The target is the cyanophage baseplate Pam3 plug gp18 domain-containing protein.

Target sequence: MANNIIIPISSYPDQTFSIELDGIPLQMRVYWSTFNDKMRQLVEEENGPEIYGAWHMDIVGSDIELYGLGIVQGCDIIEPYSIPELGGFFVGNIEGKASEITYDSLGSEHVLMYILKENLQDFYTAIGYRNATI

Starting minibinder sequence: MTREEEIKELAEAFKKAVEKIAELDPDLAEKDRDEIYRRAALVVMAKNGDDLDFDILLEAIEREREKLQ

Backbone model:
Amino acid sequence: MANNIIIPISSYPDQTFSIELDGIPLQMRVYWSTFNDKMRQLVEEENGPEIYGAWHMDIVGSDIELYGLGIVQGCDIIEPYSIPELGGFFVGNIEGKASEITYDSLGSEHVLMYILKENLQDFYTAIGYRNATI
Amino acid sequence: MTREEEIKELAEAFKKAVEKIAELDPDLAEKDRDEIYRRAALVVMAKNGDDLDFDILLEAIEREREKLQ
């Protein structure tokens, strides 16, 4: 069975898709959210929406409901929630740069990736991420 | 391509990513080498897509970490 390592994010600012991760059927939503409606309106009138917001994701399955997770670099996005059925999510910059994730970069310069449950602890060890015991 | 050849190819890609990141952010070599490894691994994963054999990737990373110590 093929498992996606790269989450297939399109260019749309609000997208929902089905995906199977570690054999678990999930519905994912990936969306750009501004900090408040008044600020968003002002930015869109002058510069567009990307200056005052951040990408977020929702992950929903039969026994899994995670909403409003910030898509950020440098950590496993779902680690704090201790989901035993899943592996982990990391964001990578395709050139290894420290550049911030922008409205335009997710799905291109920045790639959301899933590490399979069976590989997660070995991956953490290989890259020196949090000395997790197992 | 043999398993050993695949390991060597990914190890070279990981090494190059580590070198590039160290050039882009020289302070990481002194502050947090694990951050270099994280970024480099993710570069290799992003460039190789869904076809990447993860056991081969992990072996390649382990070999290069031993050399870069």
């Amino acid at each position: 069975m093929a498992n996606n390592i790269i989450i297939p994010i399109s260019s749309y600012p609000d997208q929902t898709f089905s995906i199977e991760l570690d054999g678990i059927p999930l519905q994912m939503r990936v969306y750009w959210s501004t900090f408040n409606d008044k600020m968003r309106q002002l930015v869109e009138e002058e510069n567009g929406p990307e200056i005052y917001g951040a990408w977020h994701m929702d992950i929903v399955g039969s026994d899994i409901e995670l909403y409003g997770l910030g898509i950020v670099q440098g950590c496993d996005i779902i680690e704090p929630y201790s989901i035993p059925e899943l592996g982990g999510f990391f964001v990578g910059n395709i050139e290894g740069k420290a550049s911030e994730i922008t409205y335009d970069s997710l799905g291109s310069e920045h790639v959301l990736m899933y590490i399979l449950k069976e590989n997660l602890q070995d991956f953490y060890t290989a890259i020196g991420y949090r000395n997790a015991t197992i | 391509m043999t398993r050993e050849e695949e390991i060597k190819e990914l190890a070279e890609a990981f090494k190059k990513a580590v070198e590039k990141i160290a050039e882009l952010d020289p302070d990481l070599a002194e502050k947090d080498r694990d951050e270099i490894y994280r970024r480099a691994a993710l570069v290799v994963m992003a460039k190789n897509g869904d076809d990447l054999d993860f056991d081969i990737l992990l072996e390649a990373i382990e070999r290069e970490r031993e050399k870069l110590q």

Every structure and binding effect described here is a computed prediction, not a measurement.

Does binding survive the binder mutations Asp34Asn + Asp55Pro intact?

Result: Yes, and it is predicted to improve. Asp34 only rests against the target's Gly128, whereas Asn34 hydrogen-bonds to its backbone and also reaches Ile127, plausibly because an amide can donate a hydrogen bond and a carboxylate cannot. Pro55 gives up a faint contact with target Asn119. Either mutation could be responsible, and both are carried forward.

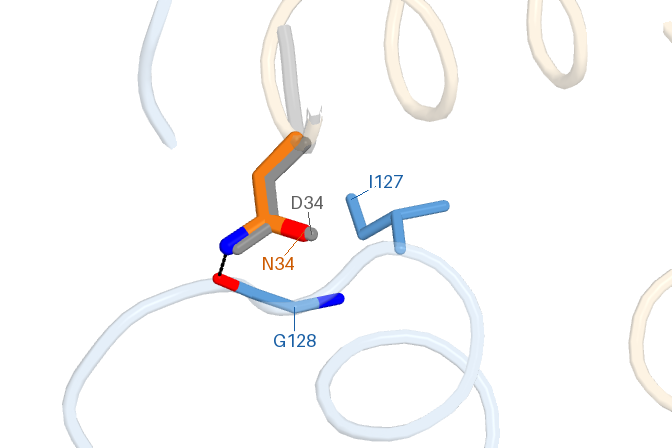
Asp34Asn, with the old side chain in gray, the new one in orange, and target Ile127 and Gly128 in blue. In every panel, a dashed line is a polar contact in that particular model; the description keeps to bonds found in a majority of the models.

Would the binder bind better or worse after Tyr37Glu + Arg39Ala?

Result: Far worse, the prediction says. Position 37 grazes target Ile127 either way, but Ala39 loses arginine's hydrogen bond to the target's Gly96 backbone and its contact with Ala98. The binder's Asn34 also loses its new hydrogen bond. Alanine may be too short here, though the added charge at 37 could also matter.

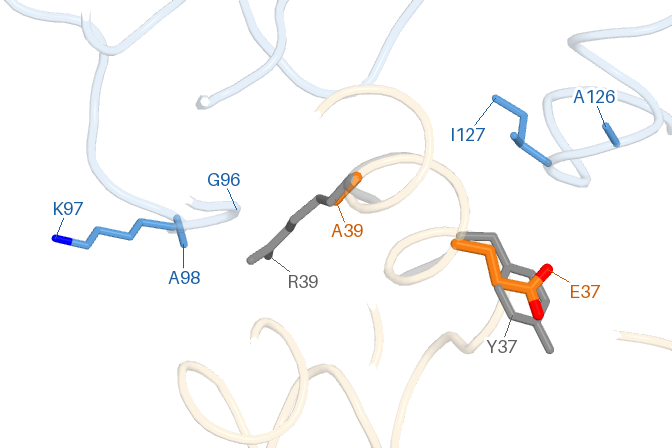
Tyr37Glu + Arg39Ala near target Gly96, Ala98 and Ile127.

Can you say whether Leu24Asn raises binding?

Result: It doesn't; predicted binding is flat. Leu24, in the binder's first helix, leans on target Lys97, while asparagine makes no lasting contact. That interaction seems dispensable, but with nothing gained, leucine stays.

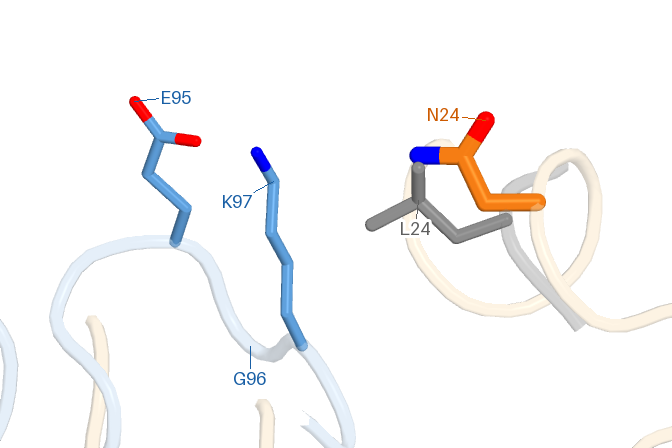
Leu24Asn beside target Glu95, Gly96 and Lys97.

Is binding impaired by Leu42Ala + Phe54Asp?

Result: Yes, it is predicted to be severely impaired. In the best design so far, Leu42 sits against target Phe90, Gly92 and Met113, and Phe54 against Asn4, Ile115, Asn119 and Phe123. The mutant cannot be placed reliably on the target. Stripping two large nonpolar side chains from a largely hydrophobic surface is the likely cause, though their shares cannot be separated.

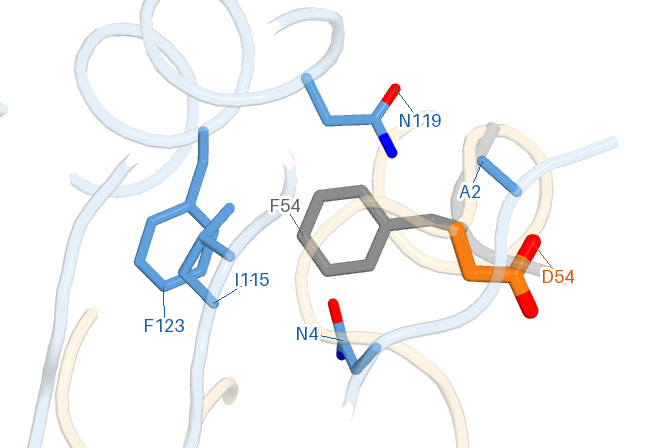
Phe54Asp, overlaid on the earlier design's pose, near target Asn4, Ile115, Asn119 and Phe123.

Does binding come through Arg39Ser + Arg65Phe intact?

Result: No, it weakens sharply in the model. Ser39 loses hold of target Gly96 and Ala98. Phe65, in the binder's fourth helix, still touches target Ala126 but cannot make arginine's hydrogen bonds to the Thr125 and Ala126 backbone. The binder's Asn34 loses its hydrogen bond too, and any of these losses may contribute.

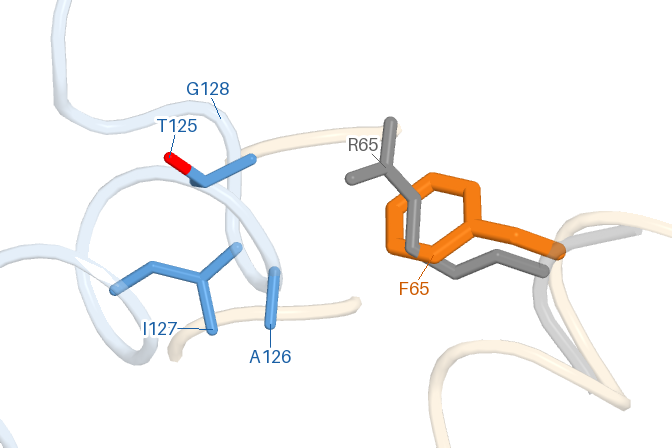
Arg65Phe beside target Thr125 and Ala126.

Should we expect better or worse binding after Leu24Tyr + Ile61Thr?

Result: Much worse, as computed. Tyr24 keeps leucine's contact with target Lys97, while Thr61 only brushes target Ala126, against which isoleucine packs. A smaller, more polar side chain probably covers that alanine poorly, although the bulky tyrosine cannot be excluded as a cause.

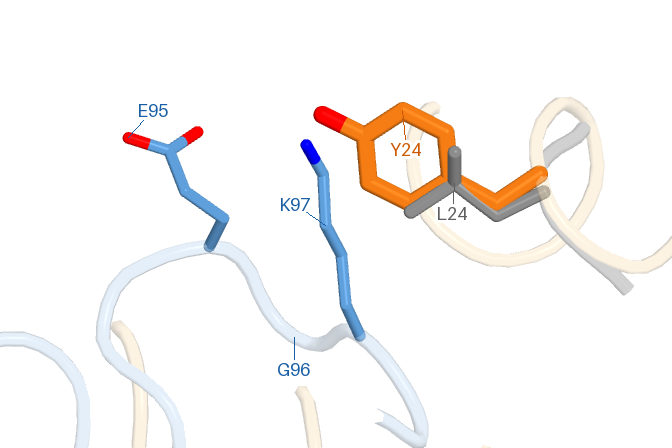
Leu24Tyr beside target Glu95, Gly96 and Lys97.

Does Met45His raise binding?

Result: It doesn't; it greatly lowers predicted binding. From the binder's third helix, Met45 reaches target Met113, Ile115 and Phe123. Histidine keeps Met113 and picks up Asn4 but loses the other two. This lone mutation suggests that the hydrophobic patch suits a flexible nonpolar chain much better than a polar ring.

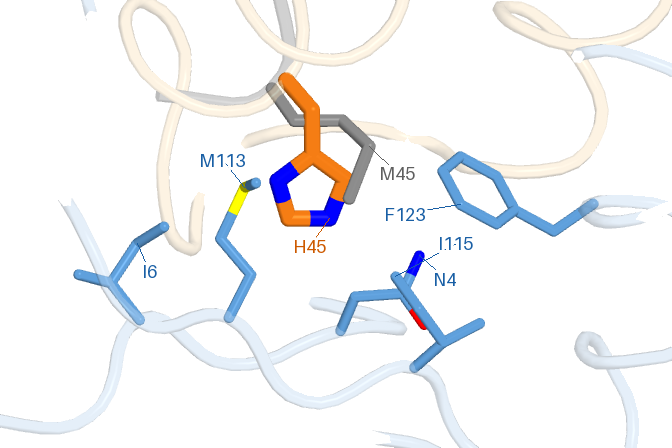
Met45His among target Asn4, Met113, Ile115 and Phe123.

Is binding impaired by Leu57Phe + Arg65Lys?

Result: Not at all; it is predicted to be enhanced. Lys65, another long hydrogen-bond donor, keeps arginine's bonds to the backbone of target Thr125 and Ala126. Position 57 has no persistent target contact before or after, so the contacts do not explain the gain. Both mutations join the best design so far.

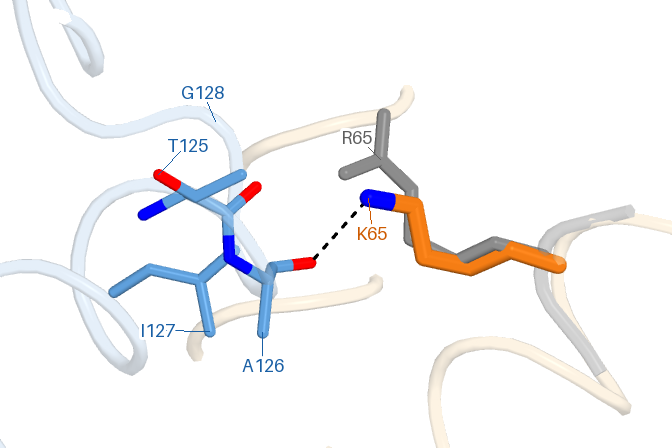
Arg65Lys beside target Thr125 and Ala126.

Does binding survive Phe54Met intact?

Result: Yes, and the model has it improving. Met54, in the binder's fourth helix, gives up target Ile115, Asn119 and Phe123, keeps Asn4, and forms a backbone-to-backbone hydrogen bond with Ala2. The backbones of binder Met45 and Leu52 now bond to target Asn4, and binder Pro55 meets target Asn119. The slimmer side chain may let this region settle against the target's N-terminus. Met54 is kept.

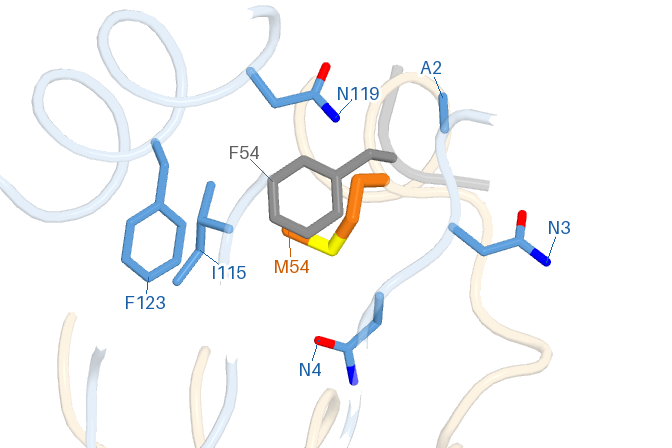
Phe54Met among target Ala2, Asn4, Ile115, Asn119 and Phe123.

Would the binder bind better or worse after Asp50Gln?

Result: Neither; binding is expected to be similar. This loop residue keeps its backbone hydrogen bond to target Asn3 but loses both its packing and its hydrogen bond with Ile6. Those Ile6 contacts appear not to be essential. Asp50 stays.

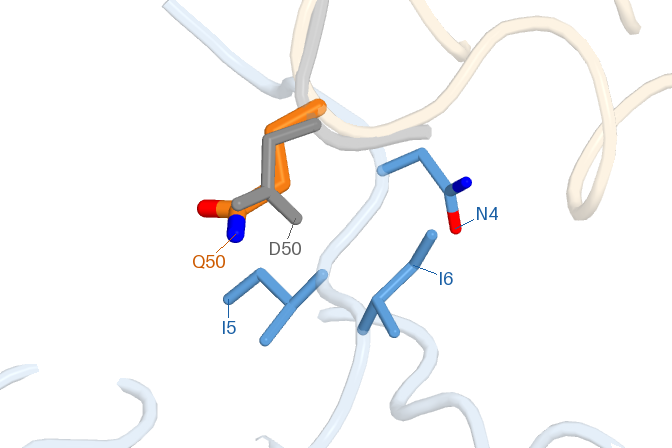
Asp50Gln beside target Asn4, Ile5 and Ile6.

Can you say whether Asn34Asp + Met54Phe raises binding?

Result: It doesn't; restoring these starting residues lowers computed binding. Asp34 loses target Ile127 and the hydrogen bond to Gly128. Phe54 regains its broad packing and retains the bond to target Ala2, yet binder Gly49 and Leu52 lose their backbone bonds to target Asn4. The extra packing apparently fails to offset the losses at the two sites.

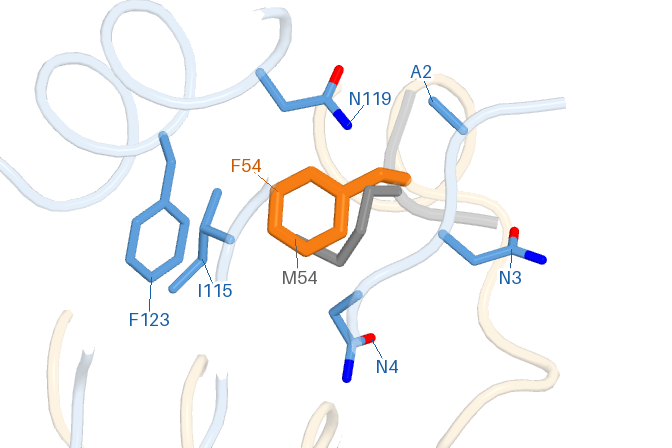
Met54Phe among target Ala2, Asn4, Ile115, Asn119 and Phe123.

Is binding impaired by Arg39Met?

Result: No, it is preserved in the prediction. Methionine drops the hydrogen bond to target Gly96 and only skims Gly96, Lys97 and Ala98. New contacts elsewhere, including binder Arg38 with target Phe90 and binder Glu62 with target Ala126, may compensate. Arginine's bond thus looks replaceable, at least with a long side chain in its place. Arg39 remains.

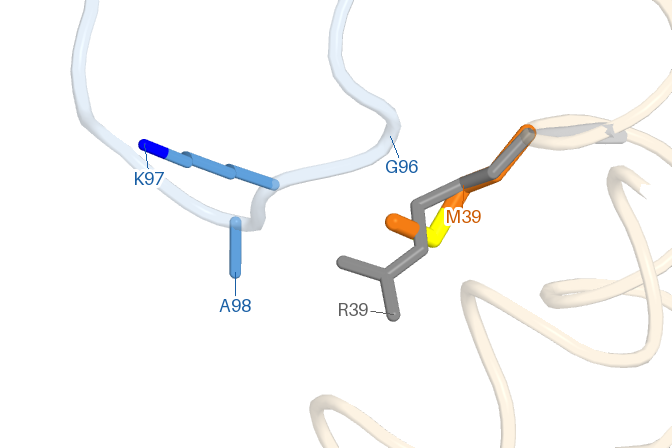
Arg39Met beside target Gly96, Lys97 and Ala98.

Does binding survive Gly49Gln intact?

Result: Yes, it is modelled as about the same. This loop position bonds to target Asn4 through its backbone, which glutamine can do too. Elsewhere, binder Lys20 loses a salt bridge to target Glu95, while binder Val43 gains contact with that glutamate. The mutation is not adopted.

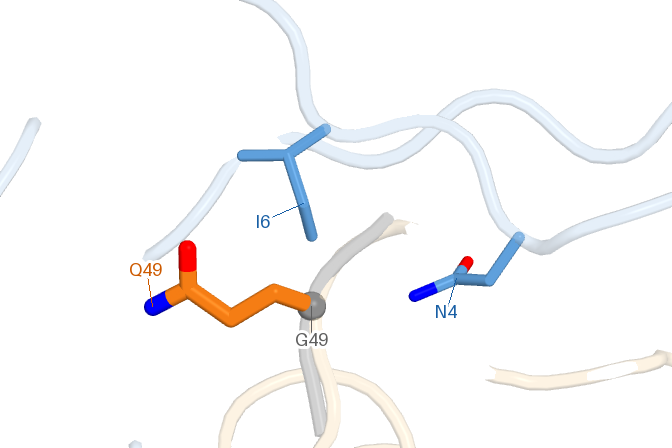
Gly49Gln beside target Asn4 and Ile6.

Would binding be better or worse after Lys20Arg + Lys65Arg?

Result: Neither; the prediction hardly moves. Arg20 loses lysine's salt bridge to target Glu95, while Arg65 holds the backbone of target Thr125 and Ala126 just as lysine does. The salt bridge seems to add little, and either basic residue appears to serve at 65. Both lysines stay.

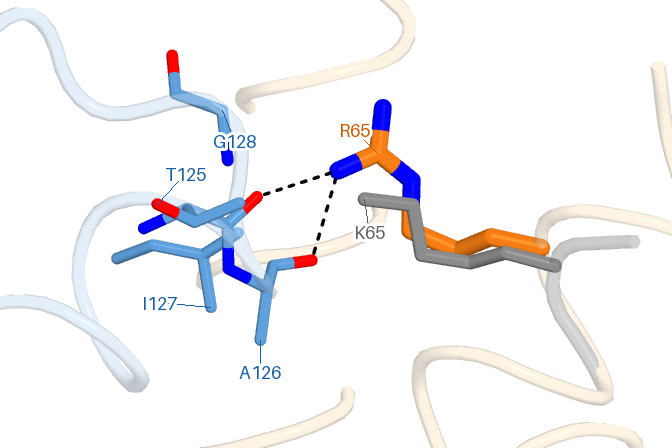
Lys65Arg beside target Thr125 and Ala126.

Does Arg39Val + Asp50Trp raise binding?

Result: It doesn't; it lowers predicted binding. Val39 touches target Gly96, and Trp50 lies against target Ile5 and Ile6, but the hydrogen bonds to the Gly96 and Ile6 backbone are gone. Since each bond can be lost alone without evident cost, the trouble may be losing both, or fitting in a branched valine or bulky tryptophan.

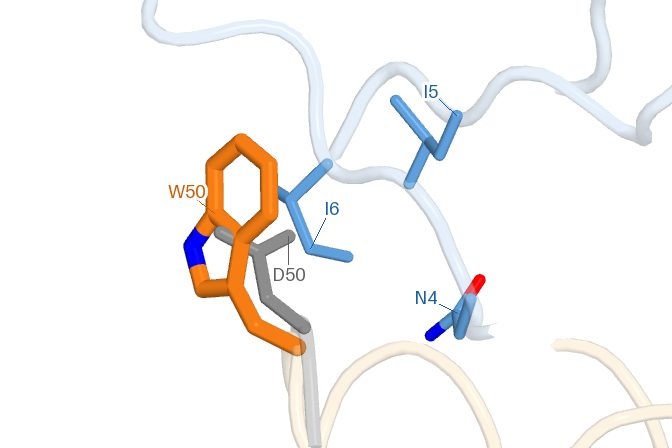
Asp50Trp beside target Asn4, Ile5 and Ile6.

Is binding impaired by Asp50Leu + Met54Lys?

Result: Yes, heavily, according to the model. Leu50 trades its hydrogen bonds with target Asn3 and Ile6 for contact with Ile5. Lys54 touches target Asn4 and Asn119 but loses the backbone bond to Ala2, and binder Met45 loses its bond to Asn4. The pair probably loosens the grip on the target's N-terminus, and puts a charge near hydrophobic surface as well.

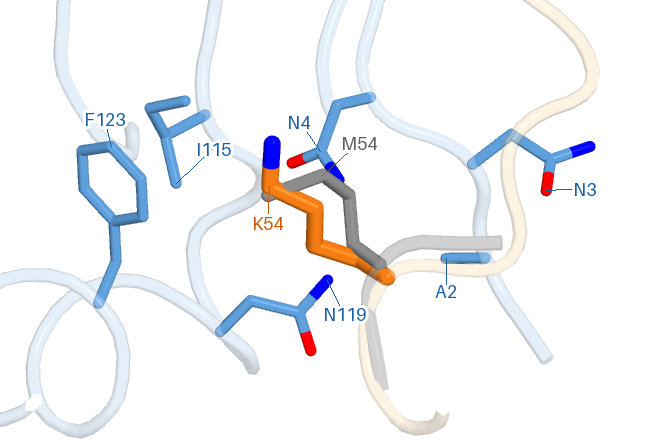
Met54Lys among target Ala2, Asn4, Asn119 and Phe123.

The best design overall carries Asp34Asn + Phe54Met + Asp55Pro + Leu57Phe + Arg65Lys and is predicted to bind far better than the starting minibinder.

Final sequence: MTREEEIKELAEAFKKAVEKIAELDPDLAEKDRNEIYRRAALVVMAKNGDDLDMPIFLEAIEREKEKLQ

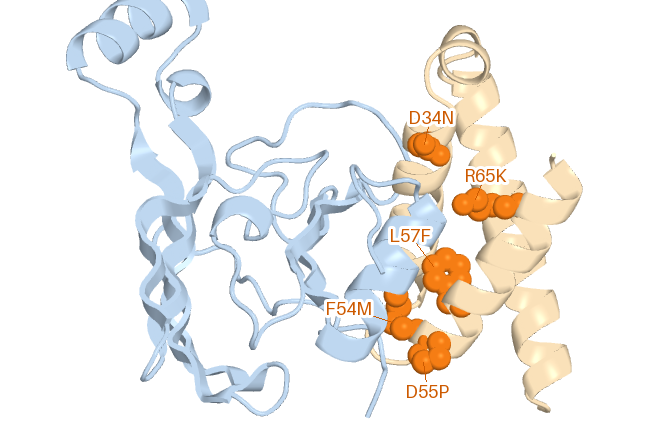
The final complex, with the target in pale blue, the binder in pale orange, and side chains that differ from the start as orange spheres.

So what does this target want from a binder? The predictions favor nonpolar side chains at the center: binder Leu42 and Met45 over target Phe90, Met113, Ile115 and Phe123, with the clearest evidence for Met45. They favor methionine over phenylalanine at binder position 54, along with backbone hydrogen bonds to target Ala2, Asn3 and Asn4. Along target Thr125 to Gly128, they favor hydrogen-bond donors, with asparagine at binder position 34 and lysine or arginine at 65, and isoleucine packing at 61. These last preferences, like the binder's Pro55 and Phe57, rest on paired mutations only.

Binder positions 20, 24, 39, 49 and 50 each tolerate at least one substitution. The predictions argue against histidine at 45 and, with the same caution about pairs, against shrinking 39, 42 or 61, placing a charge at 54, removing the donor at 65, or putting a large hydrophobic residue at 50.